The target was a DUF370 domain-containing protein from Bacillota. Its site comprised an acidic helix bearing hydrophobic side chains, together with neighbouring loops and strands.

Target sequence: MFLHLGADIVIPKKDVIMIIDIRTKRSSVTREFLQISEDEGFTKVIAEKVKSVVITSKNVYMSPISCATLKKRAENIFESIK

Starting antibody Fv: VH: QVQLQESGPGLVKPSETLSLTCTVSGFLVGDHGWHWVRQAPGKGLEWLGVILGNFVPYYNTPFTSRLTISVDTSKNQFSLKLSSVTAADTAVYYCARLSSKKEMHWGQGTLVTVSS VL: EIVLTQSPDFQSVTPKEKVTITCRASQSIGSSLHWYQQKPDQSPKLLIKHASTLVSGIPSRFSGSGSGTDFTLTINSLEAEDAATYYCQQSYQLPRTFGQGTKLEIK

The predicted pose of the binder on its target:
Amino acid sequence: MFLHLGADIVIPKKDVIMIIDIRTKRSSVTREFLQISEDEGFTKVIAEKVKSVVITSKNVYMSPISCATLKKRAENIFESIK
Amino acid sequence: QVQLQESGPGLVKPSETLSLTCTVSGFLVGDHGWHWVRQAPGKGLEWLGVILGNFVPYYNTPFTSRLTISVDTSKNQFSLKLSSVTAADTAVYYCARLSSKKEMHWGQGTLVTVSS
Amino acid sequence: EIVLTQSPDFQSVTPKEKVTITCRASQSIGSSLHWYQQKPDQSPKLLIKHASTLVSGIPSRFSGSGSGTDFTLTINSLEAEDAATYYCQQSYQLPRTFGQGTKLEIK
Repeated sequence: MFLHLGADIVIPKKDVIMIIDIRTKRSSVTREFLQISEDEGFTKVIAEKVKSVVITSKNVYMSPISCATLKKRAENIFESIK
Repeated sequence: QVQLQESGPGLVKPSETLSLTCTVSGFLVGDHGWHWVRQAPGKGLEWLGVILGNFVPYYNTPFTSRLTISVDTSKNQFSLKLSSVTAADTAVYYCARLSSKKEMHWGQGTLVTVSS
Repeated sequence: EIVLTQSPDFQSVTPKEKVTITCRASQSIGSSLHWYQQKPDQSPKLLIKHASTLVSGIPSRFSGSGSGTDFTLTINSLEAEDAATYYCQQSYQLPRTFGQGTKLEIK
């Protein structure tokens, strides 16, 4: 039901659209989206060391938890998109 | 010199689709978030949705089944379509840039009346 | 969804008086709260951004304060041209939401 993103931040799994590794080479479209999200005020930084970016229906989170770990915790996320 | 200008039919029949276009000058439409807001006569401001550049739109909950927001980068425009309209959709429609970190800009607004 | 509740809905005021309008958020939004003025048949006009930052060109009689859930717009010495409807708006998350509005009239 919920996905823990680090610190005390927990979100509904249904709100998650995409999880990106911070180190992954980003397309120009993804980079532009993240810049616009910052300008809009949607970006929330959870902790100093960021390992992943979690894009949700409400905002964007910068999470200290790895993309691989978050994807394991949210195994059925992509099934709910269908 | 940034300008947002709404355009579209001022009269729409019930059950049809309301279609508006916002023409943007002074900014590239792909670089910013673009909002639609409406105001029924004598009522408050109601946020409809946003599109972030040429990416995924976000819609306010009551409109998720009827609202489409899209971008045309070649014309530097973004658009609103609201399907299955009723008299309750009669309002002044504004296009806007509502960035919290940057300047905000509003169009002049355009009245759309839903009537037989 | 973050609900913004303004108070009062309506106020009839005498020129030169101090006017206070409040906006309460249903959850903490930090300072991500903005104030607009709207006159009949006009687009909303931004007065205050980020709770307390006066927008360039707006008269200094306007001020904003607050953070978290409780926010205030103040007009220190009301002028006749300040008769309008005032809205708060949050930019903390999607969906963006507006308060229901506060209409100020001149006595």

All structures and binding effects below were predicted by computation, and none was measured experimentally. Numbering is sequential along each chain. Antibody residues are labelled heavy or light, and unlabelled residues belong to the target. Each mutant was compared with the parent sequence, the best design up to that point, and its mutations were carried forward only where stated.

## Mutant 1: heavy G33→F + heavy S100→N

Heavy G33, in CDR-H1, grazed I36 and E40 on the target helix, while heavy S100, in CDR-H3, had no stable contact. The pair produced a large predicted loss, and the antibody could not be placed reliably. A phenyl ring may not have fitted where glycine lay against the helix.

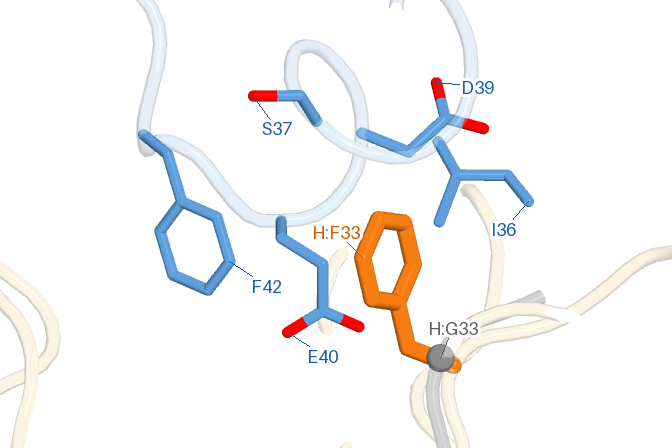
Heavy G33→F is overlaid on the parent pose near I36, E40 and F42, with the old side chain gray, the new one orange and target residues blue. In every panel, a dashed line is a polar contact in that particular model; the discussion ignores those that don't recur across predictions.

## Mutant 2: heavy L52→V + light Y92→K

Heavy L52, in CDR-H2, rested against F33, I36, E40 and F42, and the backbone of light Y92, in CDR-L3, hydrogen-bonded to K44. This mutant was predicted to bind more weakly. Its pose was uncertain, but valine may have underfilled the hydrophobic patch, and lysine may have been repelled by K44.

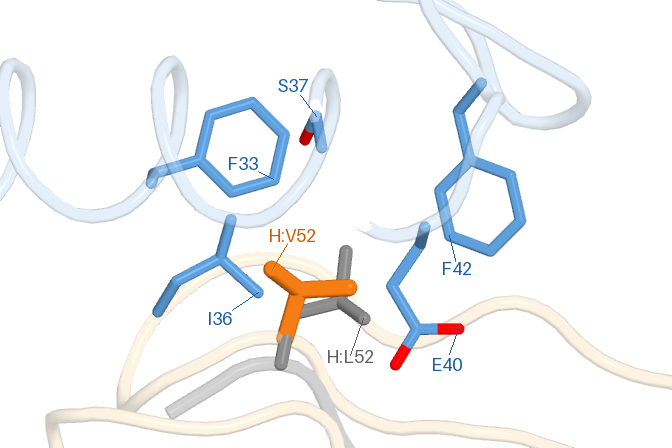
Heavy L52→V is shown with F33, I36, E40 and F42.

## Mutant 3: heavy G33→N + light Y92→N

Asparagine replaced both the glycine near I36 and E40 and the tyrosine whose backbone bonded to K44. Predicted binding was much weaker, with no dependable model of the complex. Crowding at heavy position 33 was again plausible, although the light mutation could also have contributed.

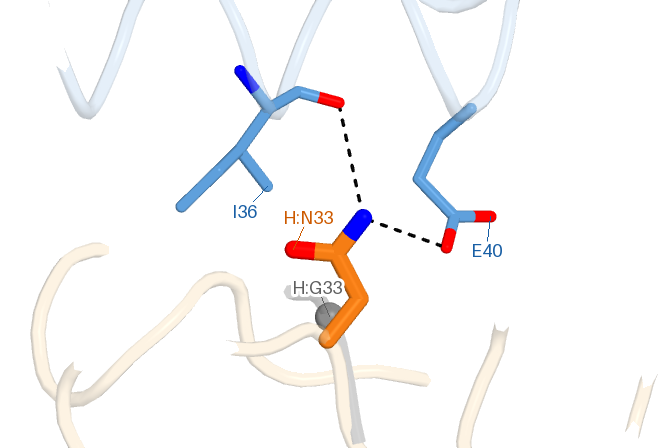
Heavy G33→N is shown beside I36 and E40.

## Mutant 4: heavy H35→L + light R96→Y

Heavy H35, in CDR-H1, hydrogen-bonded to E40. Light R96, in CDR-L3, formed a salt bridge with E40, bonded to its backbone and lay against F42. The combination was predicted to be very harmful. No clear pose emerged, but removing both partners at once may have left the E40 carboxylate poorly satisfied.

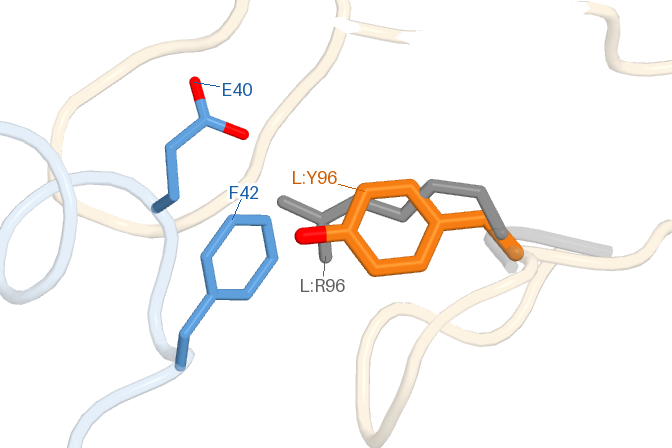
Light R96→Y is overlaid on the parent pose near E40 and F42.

## Mutant 5: heavy Y58→Q + heavy K101→W

Heavy Y58, in CDR-H2, hydrogen-bonded to the T56 backbone and contacted S57, whereas heavy K101, in CDR-H3, had no consistent partner. A predicted loss followed, and the binding geometry was unresolved. Either losing the aromatic ring at heavy position 58 or adding a bulky tryptophan could have been responsible.

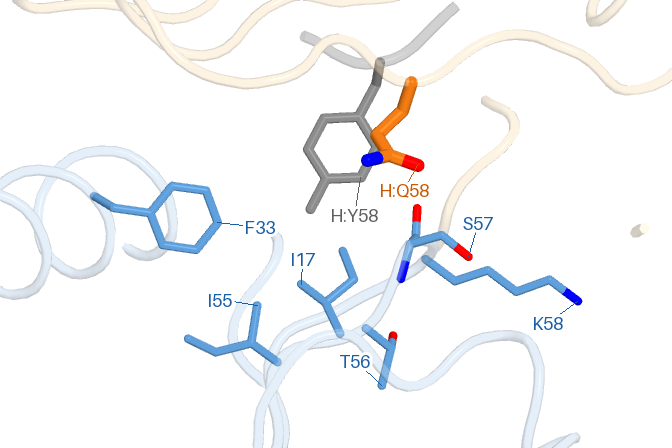
Heavy Y58→Q is shown with I17, F33, T56 and S57.

## Mutant 6: heavy L52→E + heavy Y58→H

These mutations replaced the leucine covering F33, I36, E40 and F42 and the tyrosine beside T56 and S57. The mutant was predicted to bind more weakly and had no well-defined pose. Burying a carboxylate among hydrophobic residues, close to the acidic E40, was probably costly.

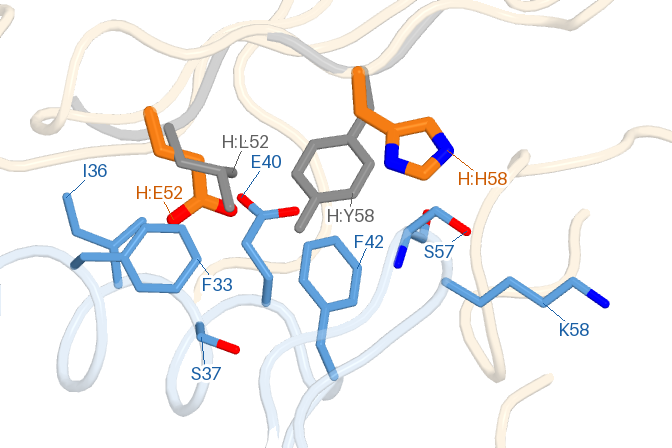
Heavy L52→E + heavy Y58→H are overlaid on the parent pose near F33, I36, E40, F42 and S57.

## Mutant 7: heavy D31→K + light R96→Y

Heavy D31, in CDR-H1, held a negative charge near the likewise negative E32, and light R96 engaged E40 and F42. The result was a large predicted gain, and both mutations entered the parent sequence.

Heavy K31 lay against E32 and formed a salt bridge with it. Light Y96 gave up the E40 salt bridge but kept the backbone bond and F42 contact. In CDR-H3, heavy S99 and heavy S100 gained hydrogen bonds to E40 and heavy K101 met G41, while in CDR-H2 heavy Y58 lost its bond to T56. Turning repulsion into attraction at E32 was a likely cause, though neither mutation was tested alone.

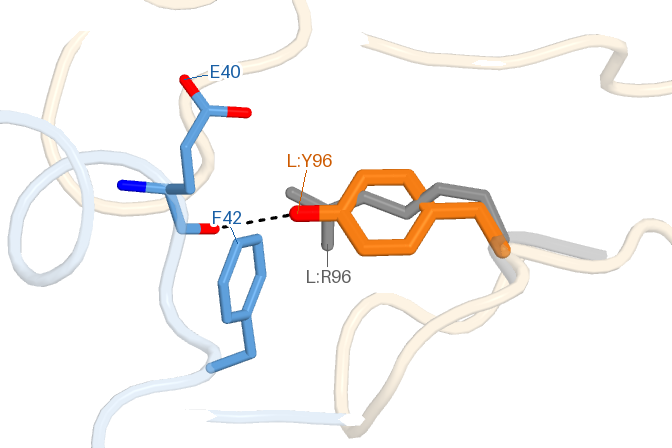
Light R96→Y is shown with E40 and F42.

## Mutant 8: heavy G30→H + heavy S99→R

Heavy G30, in CDR-H1, only brushed E32 and I36, and heavy S99 hydrogen-bonded to E40. Replacing them was predicted to be very harmful. Histidine added no contact, and arginine merely skimmed D39 and E40. Backbone bonds from heavy S100 to E40 and heavy K101 to D39 disappeared, as did the G41 contact, suggesting that arginine displaced CDR-H3.

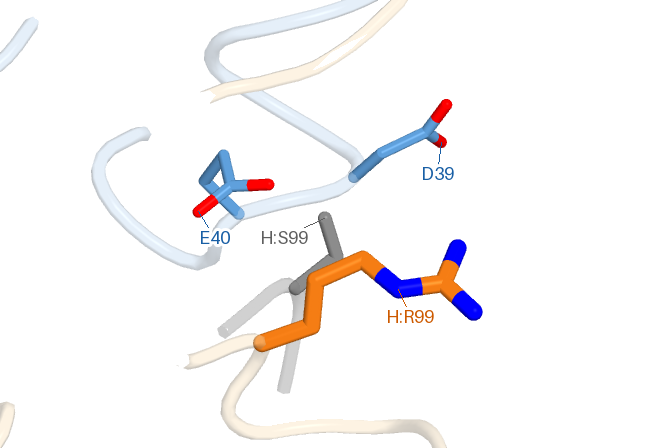
Heavy S99→R is shown beside D39 and E40.

## Mutant 9: heavy S100→M + heavy K101→R

Heavy S100 hydrogen-bonded to the backbones of D39 and E40, while heavy K101 bonded to the D39 backbone and touched D39 and G41. The predicted loss was large. Methionine scarcely reached E40, and heavy S99 and light Y96 lost their bonds to that residue. Several contacts appeared, including a salt bridge from heavy R101 to E38, but they apparently could not offset the disrupted hydrogen bonding.

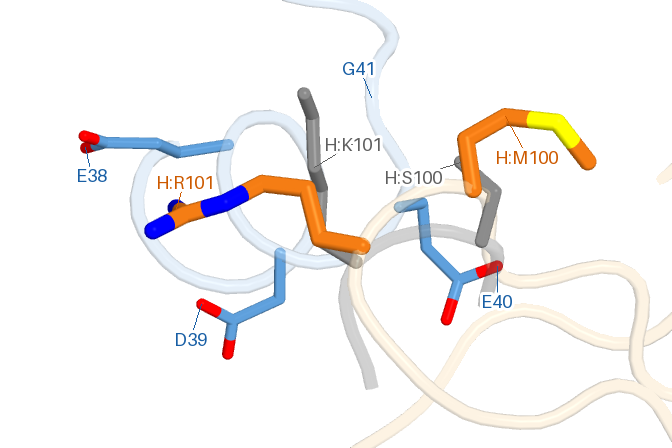
Heavy S100→M + heavy K101→R are shown with E38, D39, E40 and G41.

## Mutant 10: heavy G33→I + light Y92→E

Heavy G33 lay just within reach of I36 and E40, and light Y92 met K44 through packing and a backbone bond. The mutant was predicted to bind far more weakly, and its placement was uncertain. Glutamate could in principle have paired with K44, but branched isoleucine may have obstructed the approach to the helix.

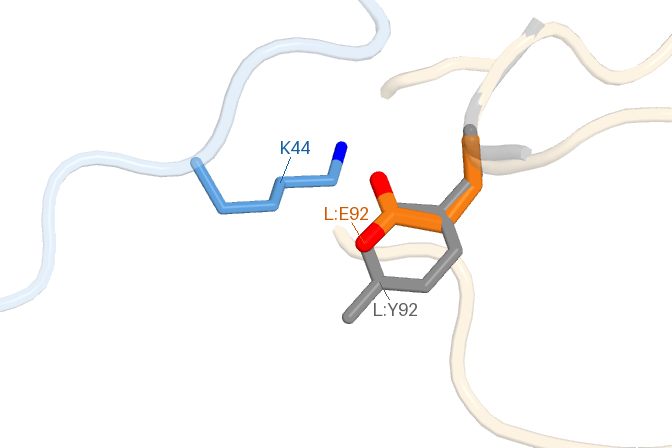
Light Y92→E is overlaid on the parent pose beside K44.

## Mutant 11: heavy G53→N + heavy K102→M

Heavy G53, in CDR-H2, made marginal contact with I36. Heavy K102, in CDR-H3, leaned on D39. Together the mutations caused a large predicted loss, leaving no reliable contacts to interpret. Added bulk beside I36 and reduced positive charge near the acidic helix were both possible causes.

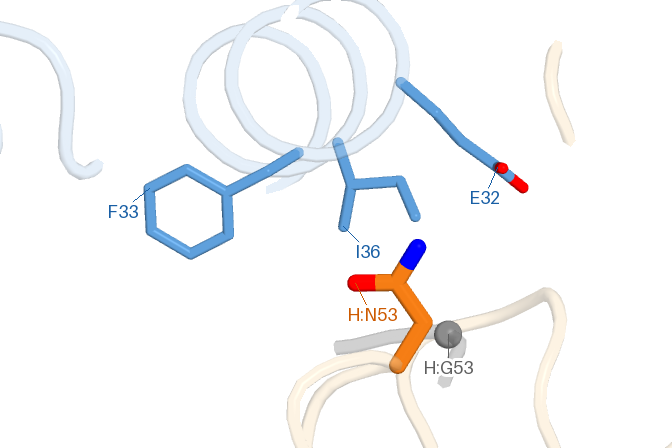
Heavy G53→N is shown with E32, F33 and I36.

## Mutant 12: heavy Y58→F + heavy M104→Q

Heavy Y58 now contacted only S57, and heavy M104, in CDR-H3, had no persistent target contact. This mutant was predicted to bind more tightly and became the parent sequence.

Heavy F58 reached I17 and F33 as well as S57, while heavy Q104 remained without a partner. E40 exchanged its contacts with heavy H35 and heavy L52 for a salt bridge with heavy R97 and a bond to the heavy G33 backbone, and heavy S99 switched from hydrogen bonding to packing. Removing the hydroxyl may have let the ring settle against hydrophobic residues, though an indirect effect of heavy Q104 remained possible.

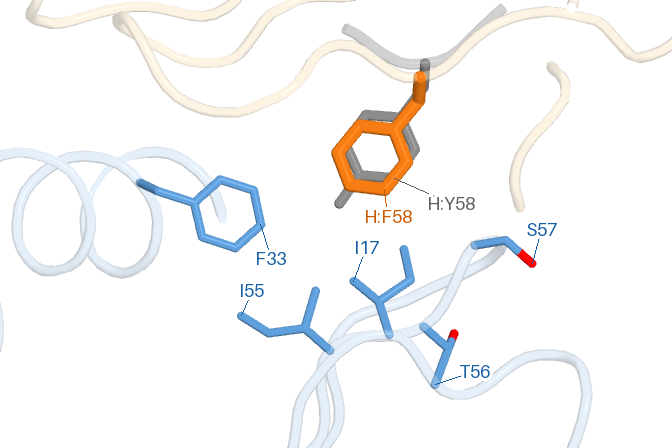
Heavy Y58→F is shown with I17, F33 and S57.

## Mutant 13: heavy F55→I + heavy S99→D

Heavy F55, in CDR-H2, covered V29 and F33, and heavy S99 rested on E40. The pair was predicted to be harmful. Isoleucine retained both hydrophobic partners, but aspartate put a negative charge against E40, which lost its salt bridge with heavy R97. Charge repulsion seemed the likelier cause.

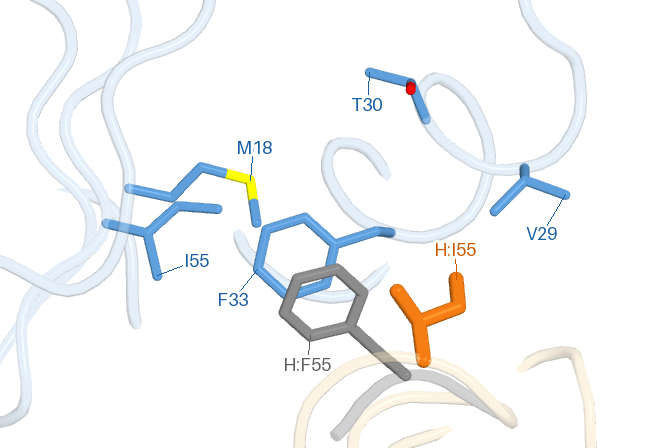
Heavy F55→I is shown with M18, V29, T30 and F33.

## Mutant 14: heavy K31→S + heavy S99→A

Heavy K31 paired with E32, and heavy S99 lay against E40. Shortening both gave a predicted loss. Heavy S31 offered E32 only a hydrogen bond, and alanine hardly touched D39 or E40. E40 returned from heavy G33 and heavy R97 to heavy H35 and heavy L52, and heavy F58 left F33. The missing salt bridges probably contributed.

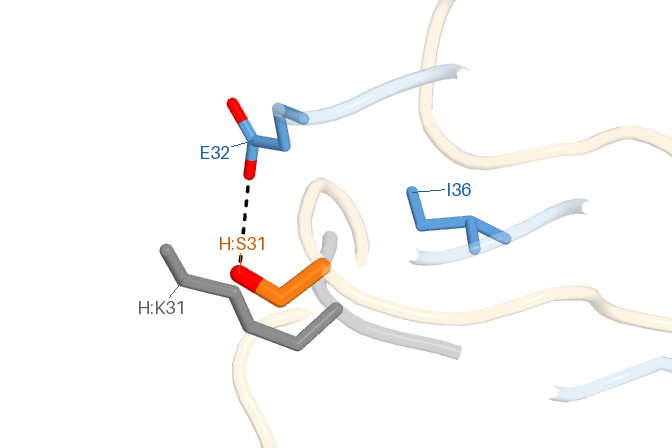
Heavy K31→S is shown beside E32 and I36.

## Mutant 15: heavy K31→S + light Y96→R

Serine again replaced the lysine paired with E32, and the tyrosine resting on F42 reverted to arginine. The mutant was predicted to bind more weakly. Heavy S31 only grazed E32 and I36. Light R96 kept the F42 contact without recovering its salt bridge to E40, and heavy R97 also lost that partner. Poorer charge pairing was again a plausible explanation.

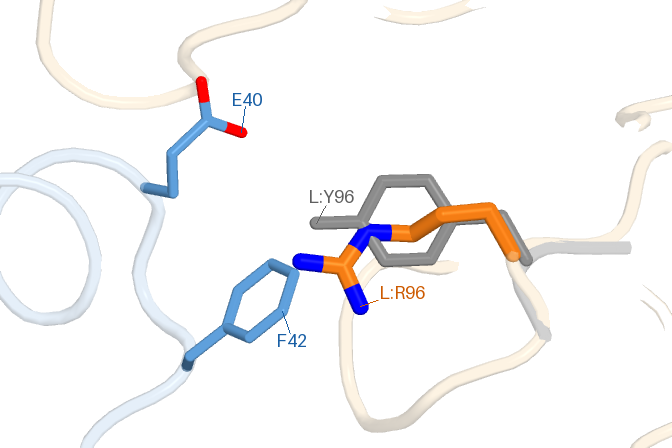
Light Y96→R is shown with E40 and F42.

## Mutant 16: heavy F55→K + heavy F58→H

Heavy F55 contacted V29 and F33, while heavy F58 contacted I17, F33 and S57. A large predicted loss resulted. Lysine kept V29 and gained a salt bridge with E32, and histidine kept only S57. Neither reached F33, suggesting that an extra charge pair could not replace the hydrophobic packing.

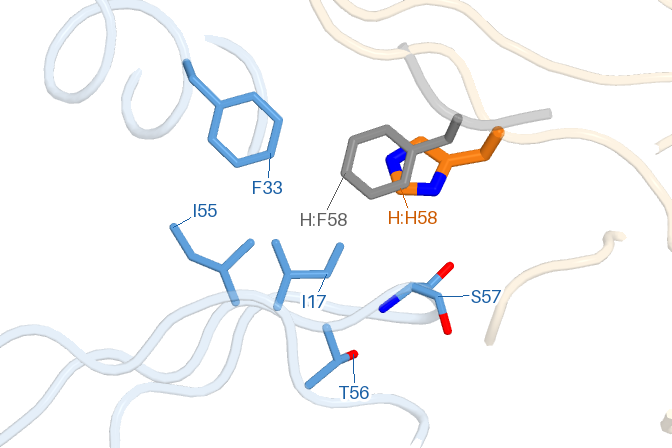
Heavy F58→H is shown with I17, F33 and S57.

## Best design and target preferences

Mutant 12 ranked highest and was predicted to bind far more tightly than the start. It carried heavy D31→K + heavy Y58→F + heavy M104→Q + light R96→Y.

Final sequence: VH: QVQLQESGPGLVKPSETLSLTCTVSGFLVGKHGWHWVRQAPGKGLEWLGVILGNFVPFYNTPFTSRLTISVDTSKNQFSLKLSSVTAADTAVYYCARLSSKKEQHWGQGTLVTVSS VL: EIVLTQSPDFQSVTPKEKVTITCRASQSIGSSLHWYQQKPDQSPKLLIKHASTLVSGIPSRFSGSGSGTDFTLTINSLEAEDAATYYCQQSYQLPYTFGQGTKLEIK

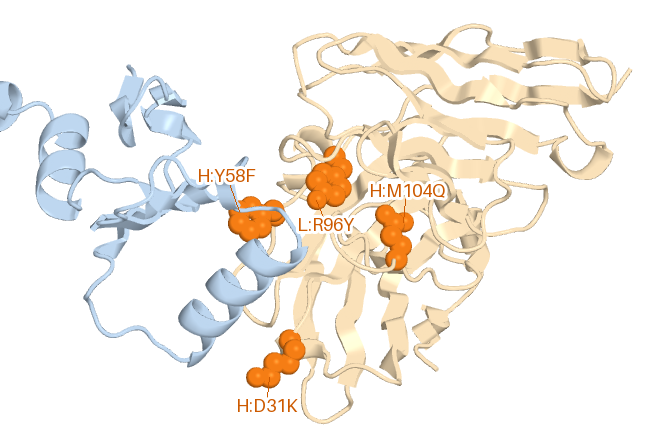
The final complex is shown with the target pale blue, the antibody pale orange and side chains differing from the start as orange spheres.

Because mutations came in pairs, preferences at single positions remained inferences. The predictions favored hydrophobic side chains around F33: leucine at heavy position 52, which also met I36 and F42, and phenylalanines at heavy positions 55 and 58, which reached V29 and I17 respectively. Light L94 and light Y96 covered F42, while the backbones of light Y92 and light L94 bonded to K44 and K58.

Along the acidic helix, the predictions favored positive partners, with heavy K31 facing E32 and heavy R97 facing E40. Heavy H32, heavy G33 and heavy S100 supplied hydrogen bonds to E40, and heavy K101 bonded to the E38 backbone. Close approach appeared to suit glycine at heavy positions 33 and 53 and serine at heavy positions 99 and 100. The predictions disfavored bulk at those small residues, acidic side chains near E32 or E40, and polar replacements in the hydrophobic patch, even when a new salt bridge formed.